Sequential Edits to a Minibinder Against the Flagellar Protein FliT

The target was the flagellar protein FliT from Clostridium chromiireducens. Every structure and binding effect reported here, however plausible, was computed and not measured.

Target sequence: MNEKLKSYLEDFKKCTIEMIEDLEKDDLDNFEAGLNRRQQIIEKISELNFDKNEFKEICKQLDVETFDNELNKRTKDEKDKLRQKILNLKKSQSANTVYQSNTNKINIFSKKV

Starting binder, the first reference: SRRFRELKRRVRERREELRRSGDPAAAAEVELIFLIFGAIYTFAEMRRRFLGDDDADEEELEAFGREVLAELEELEE

Backbone model:
Amino acid sequence: MNEKLKSYLEDFKKCTIEMIEDLEKDDLDNFEAGLNRRQQIIEKISELNFDKNEFKEICKQLDVETFDNELNKRTKDEKDKLRQKILNLKKSQSANTVYQSNTNKINIFSKKV
Amino acid sequence: SRRFRELKRRVRERREELRRSGDPAAAAEVELIFLIFGAIYTFAEMRRRFLGDDDADEEELEAFGREVLAELEELEE
């Protein structure tokens, strides 16, 4: 078993769990730090020599996919919400000649901060 | 995949351009989309690079990435 690979995948899992918590707390700065760290871990893994079965077995042992699936689900939900906010902002911006409507849309724009 | 990495690079470049010279509020909204997109793609990238695994979720992520790029280009003007 490749001990370095396992250590990096443990770090990847820990990062993923922390990112799920960050998203629940609306801490997007720390969420971004987690993204950067996960990317750095991928770069370190790519420098290692291992076979595909070692990677697969360690991911299964650590349950990496389960936590990543949870993160993906949570981020997809936030993606859909953000997409709707952007579409609504663009409609208001292009058709809106009355700036008073800004007070009505602030909950969409500043929510979850 | 090479296409997905290129798309990710283009999104990053547009985000930085918007931060320097565009609407800061719009850039912040798009930065959230970029961060979310990055999270979803990273594990799919690992499976592709280290297992040779193609996933239907990747096609959805690529479609989302193109959508983000289109939104970024509209915010430019």

1. The binder bearing leucine 35 to alanine, phenylalanine 50 to tyrosine and leucine 51 to methionine was predicted to engage the target less tightly than the reference did. All three positions lie on helix 2. In the reference, Leu35 met the target's Phe31, Glu32 and Leu35; Phe50 sat among its Ile42, Ile45, Ser46, Phe50 and Phe55; and Leu51 lay against its Lys52, Phe55 and Lys56. The edited model was too uncertain for its contacts to be read. Lost bulk at 35 or an added hydroxyl at 50 may have contributed, but the edits were not separated. The reference stood.

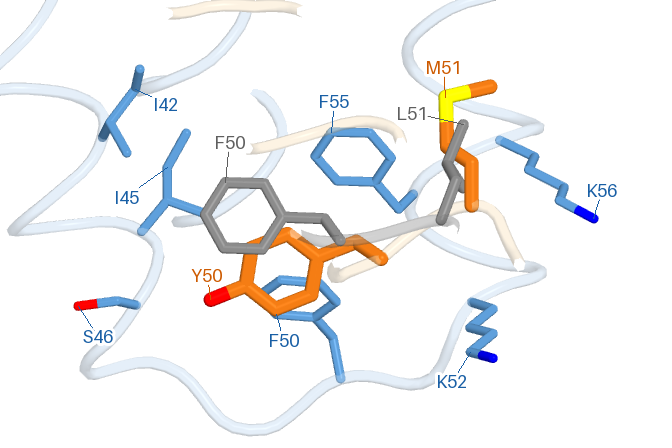
Close-up of phenylalanine 50 to tyrosine and leucine 51 to methionine, with the old side chains gray, the new ones orange and target residues, including Ile42, Phe50 and Phe55, blue. Each close-up shows one of several predicted models, with close polar atoms joined by dashes; the description keeps to bonds found in a majority of the models.

2. The lysine 8 to glutamine form of the binder was predicted to grip the target about as tightly as the reference. Lys8, on helix 1, only grazed the target's Gln39, and Gln8 made no lasting contact. The edit removed a positive charge that was doing little at this interface, which probably explains the small effect. The reference was retained.

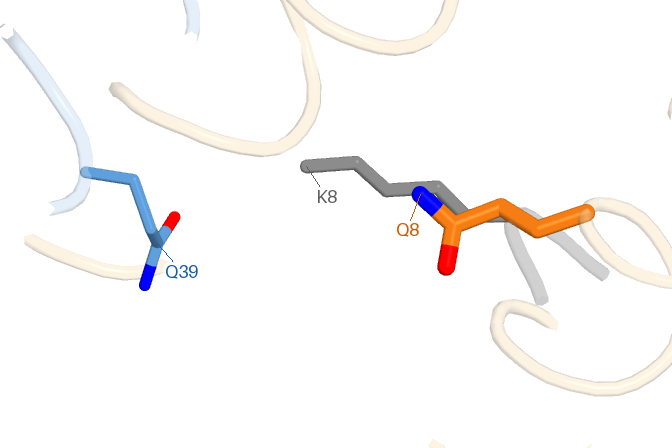
Close-up of lysine 8 to glutamine, with the target's Gln39.

3. Due to alanine 25 to valine, the interaction was predicted to be essentially undisturbed. Ala25, on helix 2, had no steady partner, whereas Val25 lay against the target's Ile86 and Leu89. The whole pose shifted as well: the binder's Met46 gained the target's Leu9, while its Leu51 lost Lys52. The larger nonpolar side chain suited its new neighbors, but that gain may have been offset elsewhere. The reference did not change.

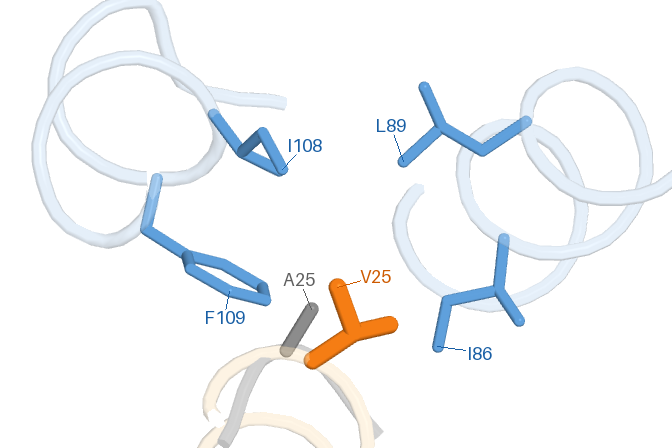
Close-up of alanine 25 to valine, the old binder laid onto the new pose, with target residues Ile86, Leu89, Ile108 and Phe109.

4. Outcome of glutamate 31 to arginine with phenylalanine 43 to tyrosine, both on helix 2: the pair was predicted to stabilize the complex with the target. Glu31 had faced a like charge, the target's Glu32; Arg31 instead formed salt bridges with the target's Asp29 and Glu32 and lay against its Leu28. Tyr43 kept the target's Glu65 and Asp68, exchanging Val64 for Phe12. The charge reversal at 31 offers a plausible reason, though the two edits were not tested apart. This design became the reference.

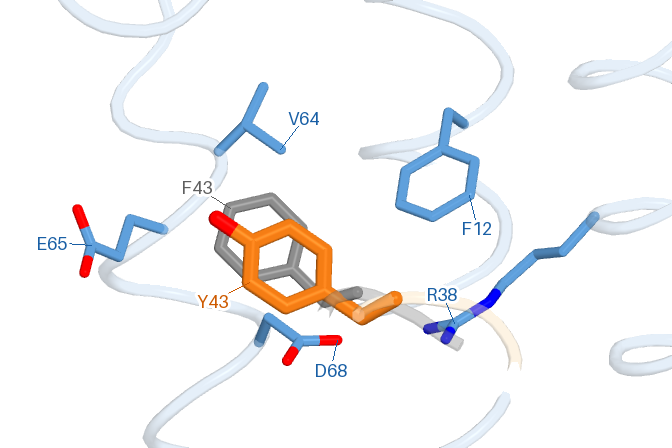
Close-up of phenylalanine 43 to tyrosine, with target residues Phe12, Arg38, Val64, Glu65 and Asp68.

5. Binding was evaluated for alanine 25 to leucine, alanine 39 to leucine and leucine 51 to alanine, which together were predicted to help binding. All are on helix 2. Leu25 reached the target's Ile86. Ala39 had offered only a backbone hydrogen bond to the target's Arg38, while Leu39 met its Phe31, Leu35, Leu71 and Thr75. Ala51, though smaller, still touched the target's Phe55 and Lys56. Added nonpolar contact at 25 and 39 may explain the gain, but no single edit can be credited. All three were carried into the new reference.

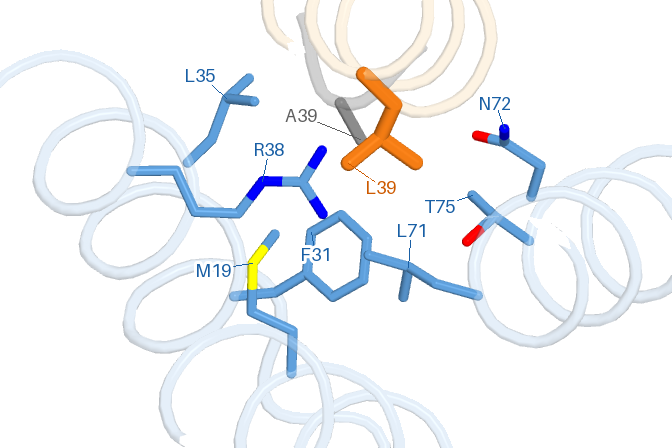
Close-up of alanine 39 to leucine, with target residues including Phe31, Leu35, Leu71 and Thr75.

6. Helices 2 and 3: isoleucine 36 to methionine, isoleucine 40 to leucine and glutamate 71 to valine in the binder — predicted to leave binding about as it was. Met36 kept Ile36's contacts with the target's Thr75, Lys76 and Lys79, and residue 40 stayed marginal, near the target's Asn72. Val71 gave up a salt bridge with the target's Lys79, but also an unfavorable approach to its Asp80. These opposing charge effects may have roughly canceled. The edits were not carried forward.

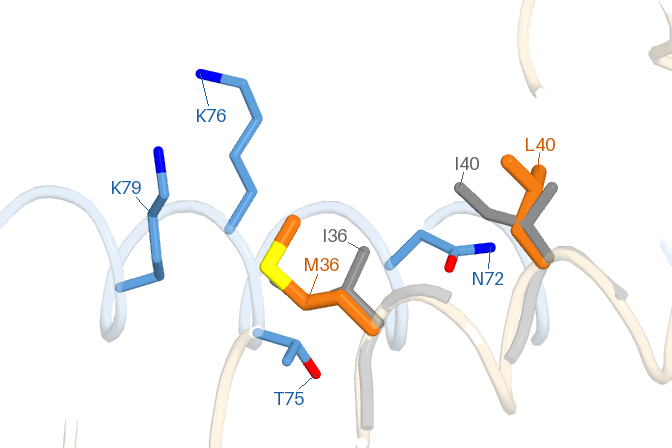
Close-up of isoleucine 36 to methionine and isoleucine 40 to leucine, with target residues Asn72, Thr75, Lys76 and Lys79.

7. The binder bearing leucine 25 to valine, tyrosine 43 to tryptophan and phenylalanine 50 to leucine was predicted to engage the target about as tightly as the reference did. Val25 still met the target's Ile86 and added Leu82. Trp43 exchanged the target's Phe12 for Val64, keeping Glu65 and Asp68. Leu50 retained every partner of Phe50. Each replacement was still largely nonpolar, which may be why the combination was tolerated. The reference stayed in place.

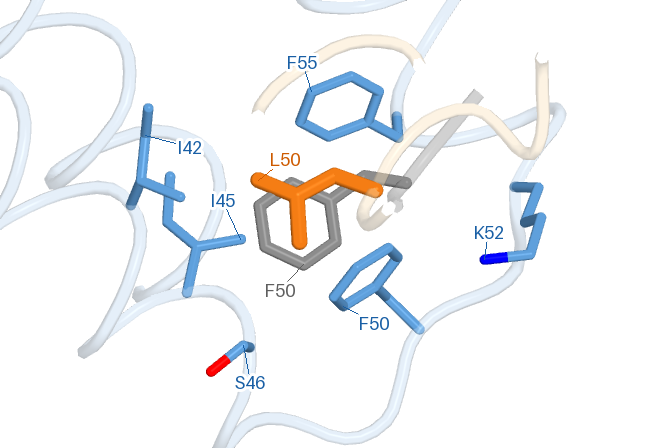
Close-up of phenylalanine 50 to leucine, with target residues including Ile42, Ile45, Phe50 and Phe55.

8. The leucine 25 to tyrosine, glutamate 60 to arginine form of the binder was predicted to grip the target about as tightly as the reference. Tyr25 kept the target's Ile86 and extended to its Lys85 and Leu89. On helix 3, Glu60 had no steady partner, and Arg60 made only marginal approaches to the target's Asp68, Asn69 and Asn72. Tyrosine's larger surface thus brought no net predicted gain in this pairing. The reference was kept.

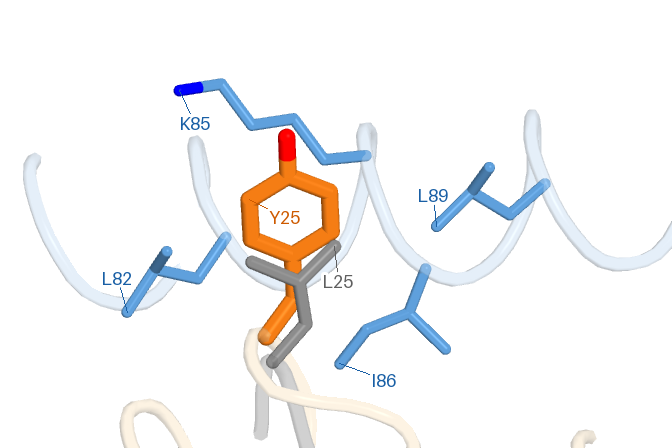
Close-up of leucine 25 to tyrosine, with target residues Leu82, Lys85, Ile86 and Leu89.

9. Due to tyrosine 43 to phenylalanine, the interaction was predicted to be practically undisturbed. Phe43 kept Tyr43's contacts with the target's Phe12, Glu65 and Asp68 and regained Val64. Because this edit stood alone, it suggests that the aromatic ring matters here more than the hydroxyl. Tyr43 remained in the reference.

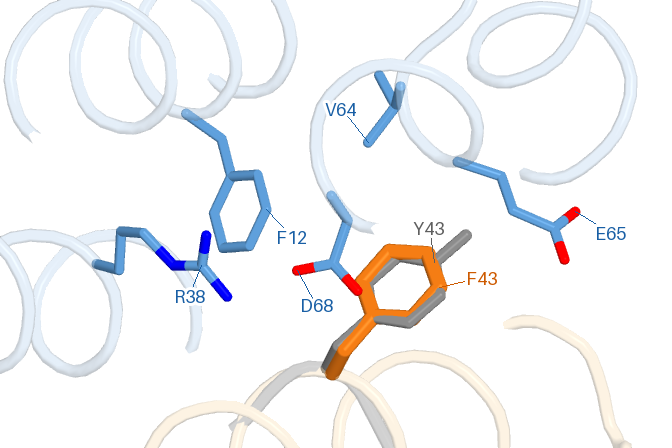
Close-up of tyrosine 43 to phenylalanine, with target residues Phe12, Arg38, Val64, Glu65 and Asp68.

10. Outcome of glutamate 74 to arginine, on helix 3: the edit was predicted to stabilize the complex with the target by a large margin. Glu74 had formed a salt bridge with the target's Arg83, yet Arg74 made no steady contact at all. Elsewhere, the binder's Lys8 gained a hydrogen bond to the target's Asn36, Glu29 a salt bridge with its Arg83, and Arg31 a hydrogen bond to the backbone of its Leu28. Contacts made by Glu71 and Phe64 with the target's Lys79 were lost. The new polar contacts may have helped, but they do not fully explain so large an effect. This design became the reference.

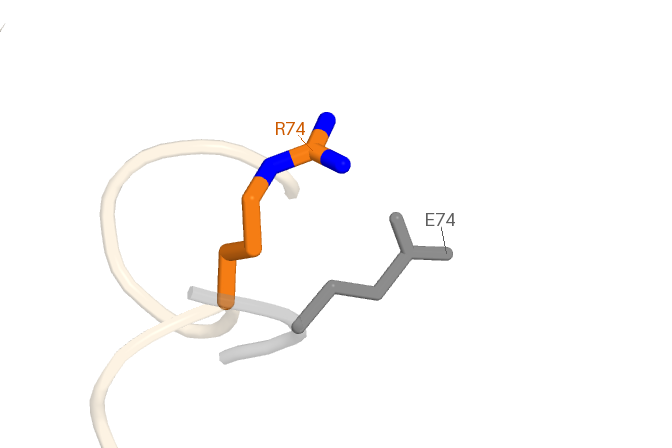
Close-up of glutamate 74 to arginine, the old binder laid onto the new pose, with no target residue near enough to be drawn.

11. Binding was evaluated for aspartate 57 to glutamate, which was predicted to hurt binding severely. The residue lies in a loop and touched nothing on the target in either form. The charge was unchanged and the side chain only slightly longer. At a distance, Lys8 lost its hydrogen bond to the target's Asn36, and Glu67 its salt bridge with the target's Lys79. Why so small an edit would cause this is not evident from the contacts. Asp57 was kept.

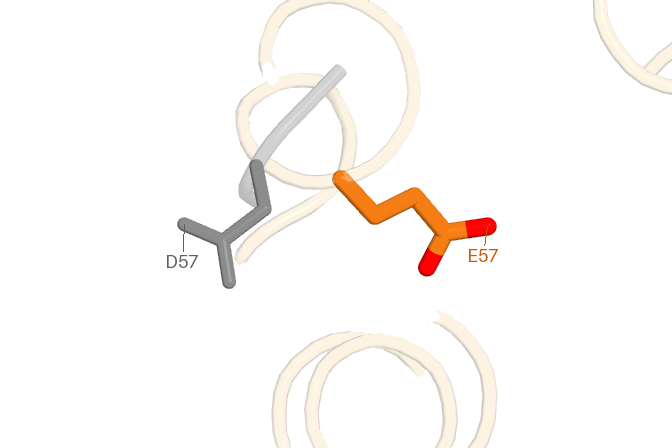
Close-up of aspartate 57 to glutamate, with no target residue near enough to be drawn.

12. Helix 2, facing the target's acidic residues: arginine 31 to glutamine in the binder — predicted to weaken binding to the target. Arg31 had formed salt bridges with the target's Asp29 and Glu32 and a hydrogen bond to the backbone of its Leu28. Gln31 stayed against Leu28 and hydrogen-bonded to Glu32, but a neutral side chain cannot form salt bridges, the likeliest reason for the loss. The reference retained Arg31.

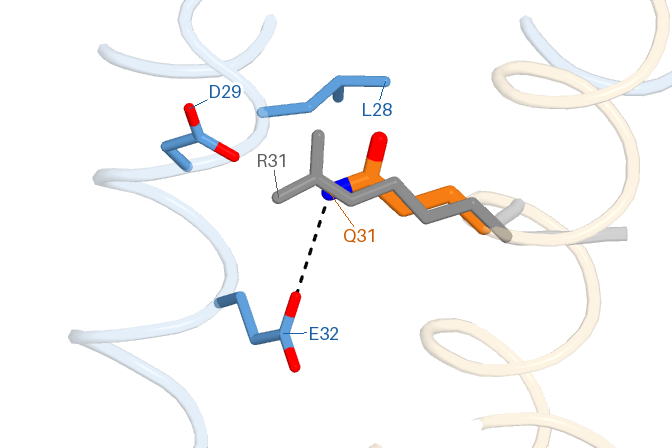
Close-up of arginine 31 to glutamine, with target residues Leu28, Asp29 and Glu32.

13. The binder bearing isoleucine 36 to leucine and leucine 39 to alanine was predicted to engage the target far less tightly than the reference did. Leu36 exchanged the target's Lys79 for Asn72. Ala39 kept only Leu71 of the four residues Leu39 had met, losing Phe31, Asn72 and Thr75, and made a backbone hydrogen bond to the target's Arg38. Lost nonpolar bulk at 39 is a reasonable suspect, but this design could not separate the two edits. Neither was adopted.

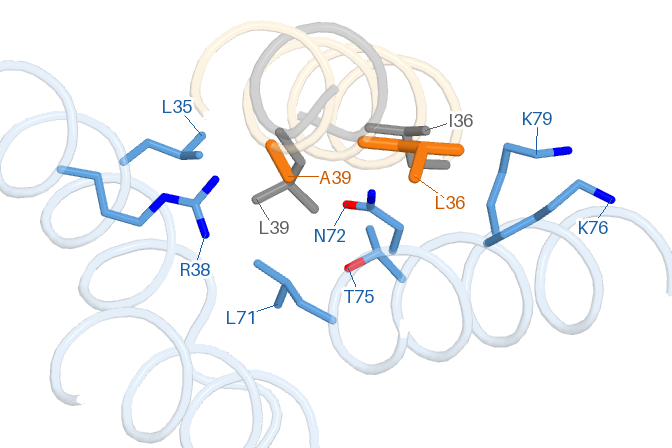
Close-up of leucine 39 to alanine and isoleucine 36 to leucine, with target residues including Leu35, Leu71, Thr75 and Lys79.

14. The leucine 39 to alanine form of the binder was predicted to grip the target far less tightly. With this edit alone, the contacts with the target's Phe31, Leu71, Asn72 and Thr75 all disappeared, leaving a backbone hydrogen bond to its Arg38. Alanine is probably too small to fill the space that leucine occupied. Leu39 stayed in the reference.

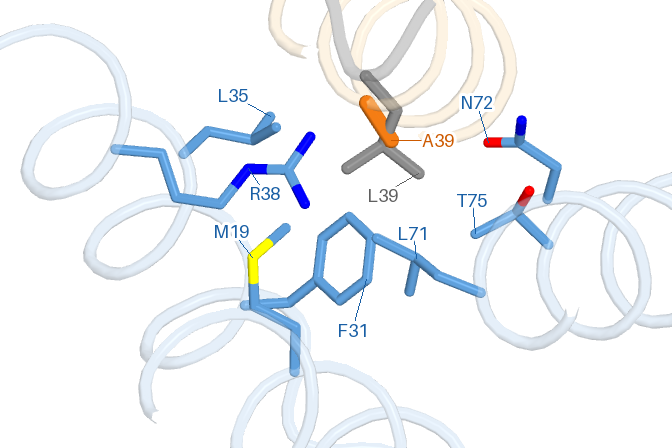
Close-up of leucine 39 to alanine, with target residues including Phe31, Leu35, Leu71 and Thr75.

15. Due to isoleucine 36 to leucine, the interaction was predicted to be severely undermined. Leu36 kept the target's Thr75 and Lys76 but lost Lys79. Farther away, the binder's Lys8 and Glu45 lost hydrogen bonds to the target's Asn36 and Gln39. The two side chains are equally large and nonpolar, so the difference may lie in their shape, although the contacts explain the size of the loss only in part. Ile36 was retained.

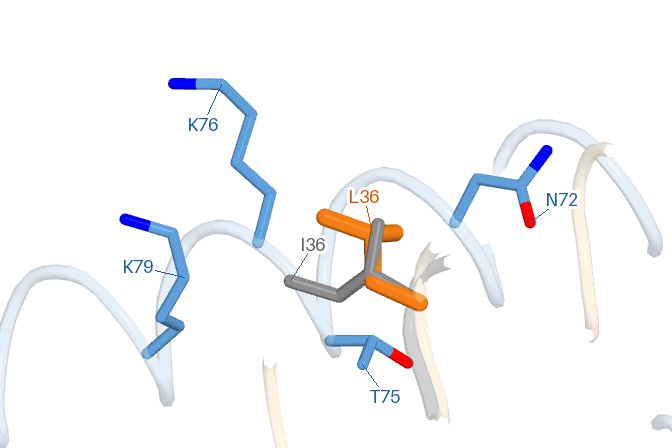
Close-up of isoleucine 36 to leucine, with target residues Asn72, Thr75, Lys76 and Lys79.

16. Outcome of glycine 38 to valine with glutamate 45 to threonine, both on helix 2: the pair was predicted to destabilize the complex with the target strongly. Val38 settled against the target's Leu35, which Gly38 had only approached. Thr45 lost Glu45's hydrogen bond to the target's Gln39, along with a like-charge approach to its Glu43. The missing hydrogen bond may have contributed, but the edits were not separated. The reference was unchanged.

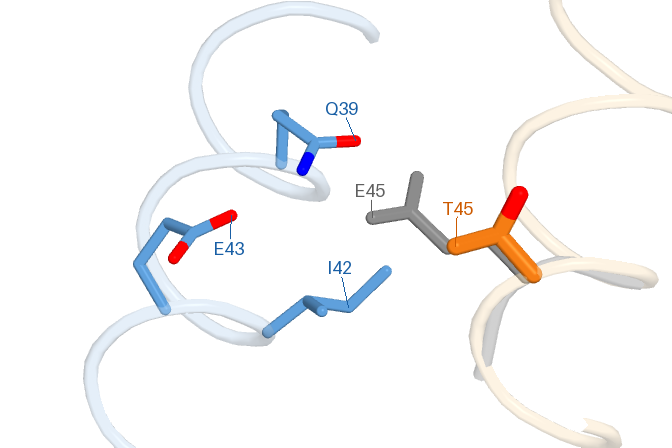
Close-up of glutamate 45 to threonine, with target residues Gln39, Ile42 and Glu43.

17. Binding was evaluated for alanine 26 to glutamate, which was predicted to hurt binding severely. Ala26, on helix 2, had lain at the edge of the target's Ile86; Glu26 pressed more fully against it. A charged side chain beside a nonpolar one is a poor match, which may account for part of the loss. Ala26 was kept.

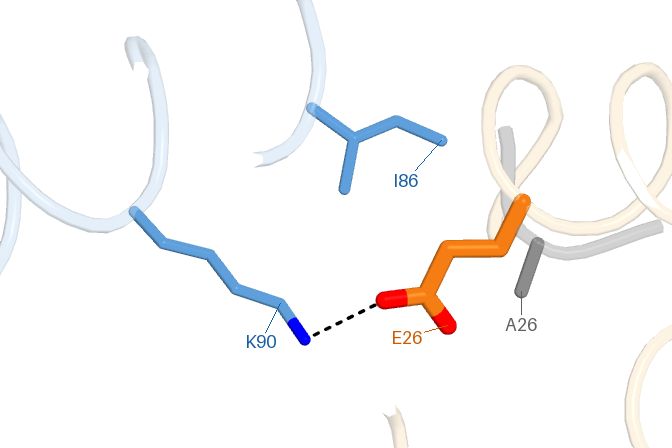
Close-up of alanine 26 to glutamate, with target residues Ile86 and Lys90.

18. Helix 2, away from the main contacts: phenylalanine 34 to tyrosine in the binder — predicted to weaken binding to the target greatly. Phe34 had no steady target contact, and Tyr34 came only marginally near the target's Glu32. Elsewhere, the binder's Leu32 lost the target's Leu82. The edit added just one hydroxyl, and these contacts do not explain so large a drop. Phe34 remained.

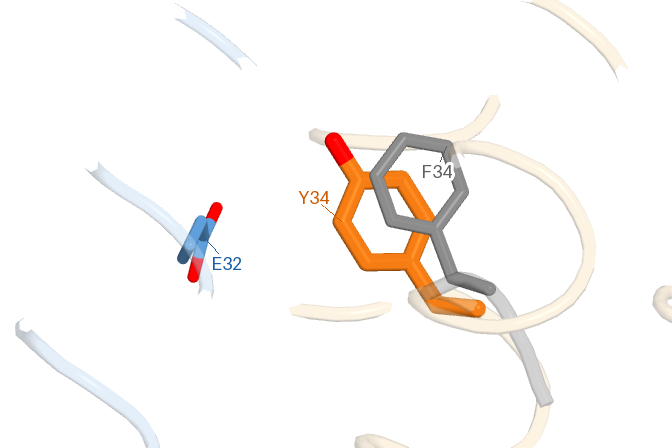
Close-up of phenylalanine 34 to tyrosine, with the target's Glu32.

19. The binder bearing leucine 25 to methionine and tyrosine 43 to histidine was predicted to engage the target far less tightly than the reference did. Met25 kept the target's Lys85 and Ile86 and added Leu89. His43 lost the target's Phe12 and only skimmed its Glu65 and Asp68. Histidine's smaller, more polar ring is the likelier weak point, though the edits were made together. Neither was carried forward.

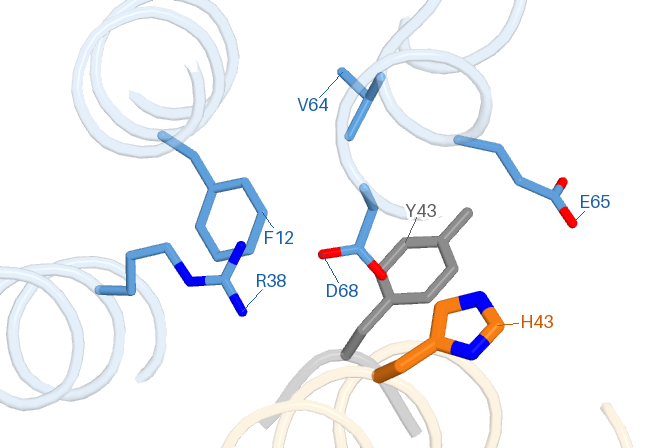
Close-up of tyrosine 43 to histidine, with target residues Phe12, Arg38, Val64, Glu65 and Asp68.

The best design overall was the one formed by glutamate 74 to arginine, which also carried Leu25, Arg31, Leu39, Tyr43 and Ala51. It was predicted to bind far more tightly than the starting binder.

Best binder: SRRFRELKRRVRERREELRRSGDPLAAAEVRLIFLIFGLIYTYAEMRRRFAGDDDADEEELEAFGREVLAELERLEE

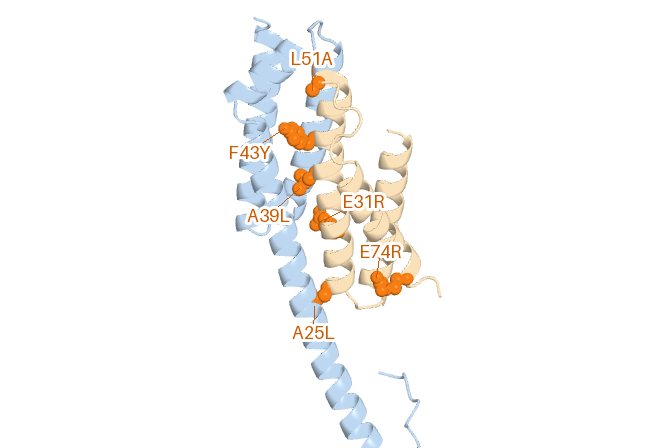
The whole final complex, with the target pale blue, the binder pale orange and the side chains that differ from the start shown as orange spheres.

What the predictions favor is a binder whose helix 2 presents a mostly nonpolar face with charge placed at its edge. Position 39 has the clearest requirement: leucine, set among the target's Phe31, Leu71 and Thr75, with alanine far worse when tested alone. Position 36 favors isoleucine; leucine alone was far worse, while methionine was tolerated in an earlier mixture. Position 43 calls for a large aromatic residue near the target's Phe12, Glu65 and Asp68. Tyrosine and phenylalanine were equivalent, tryptophan passed in a mixture, and histidine appeared only in a poor pair.

Position 31 favors arginine, opposite the target's Asp29 and Glu32; glutamine was worse, and the original glutamate faced like charge. Position 50 needs a nonpolar side chain among the target's Ile42, Ile45, Phe50 and Phe55, with phenylalanine or leucine acceptable and tyrosine in doubt. Position 25 accepted several nonpolar or aromatic side chains near the target's Ile86. Leucine at 35 and alanine at 51 belong to the best design, but neither was tested alone.

The predictions advise against glutamate at position 26, beside Ile86. They also favor keeping Asp57 and Phe34 and placing arginine at 74, although direct contacts do not explain these three preferences. The combined edits at 38 and 45 leave both positions unresolved.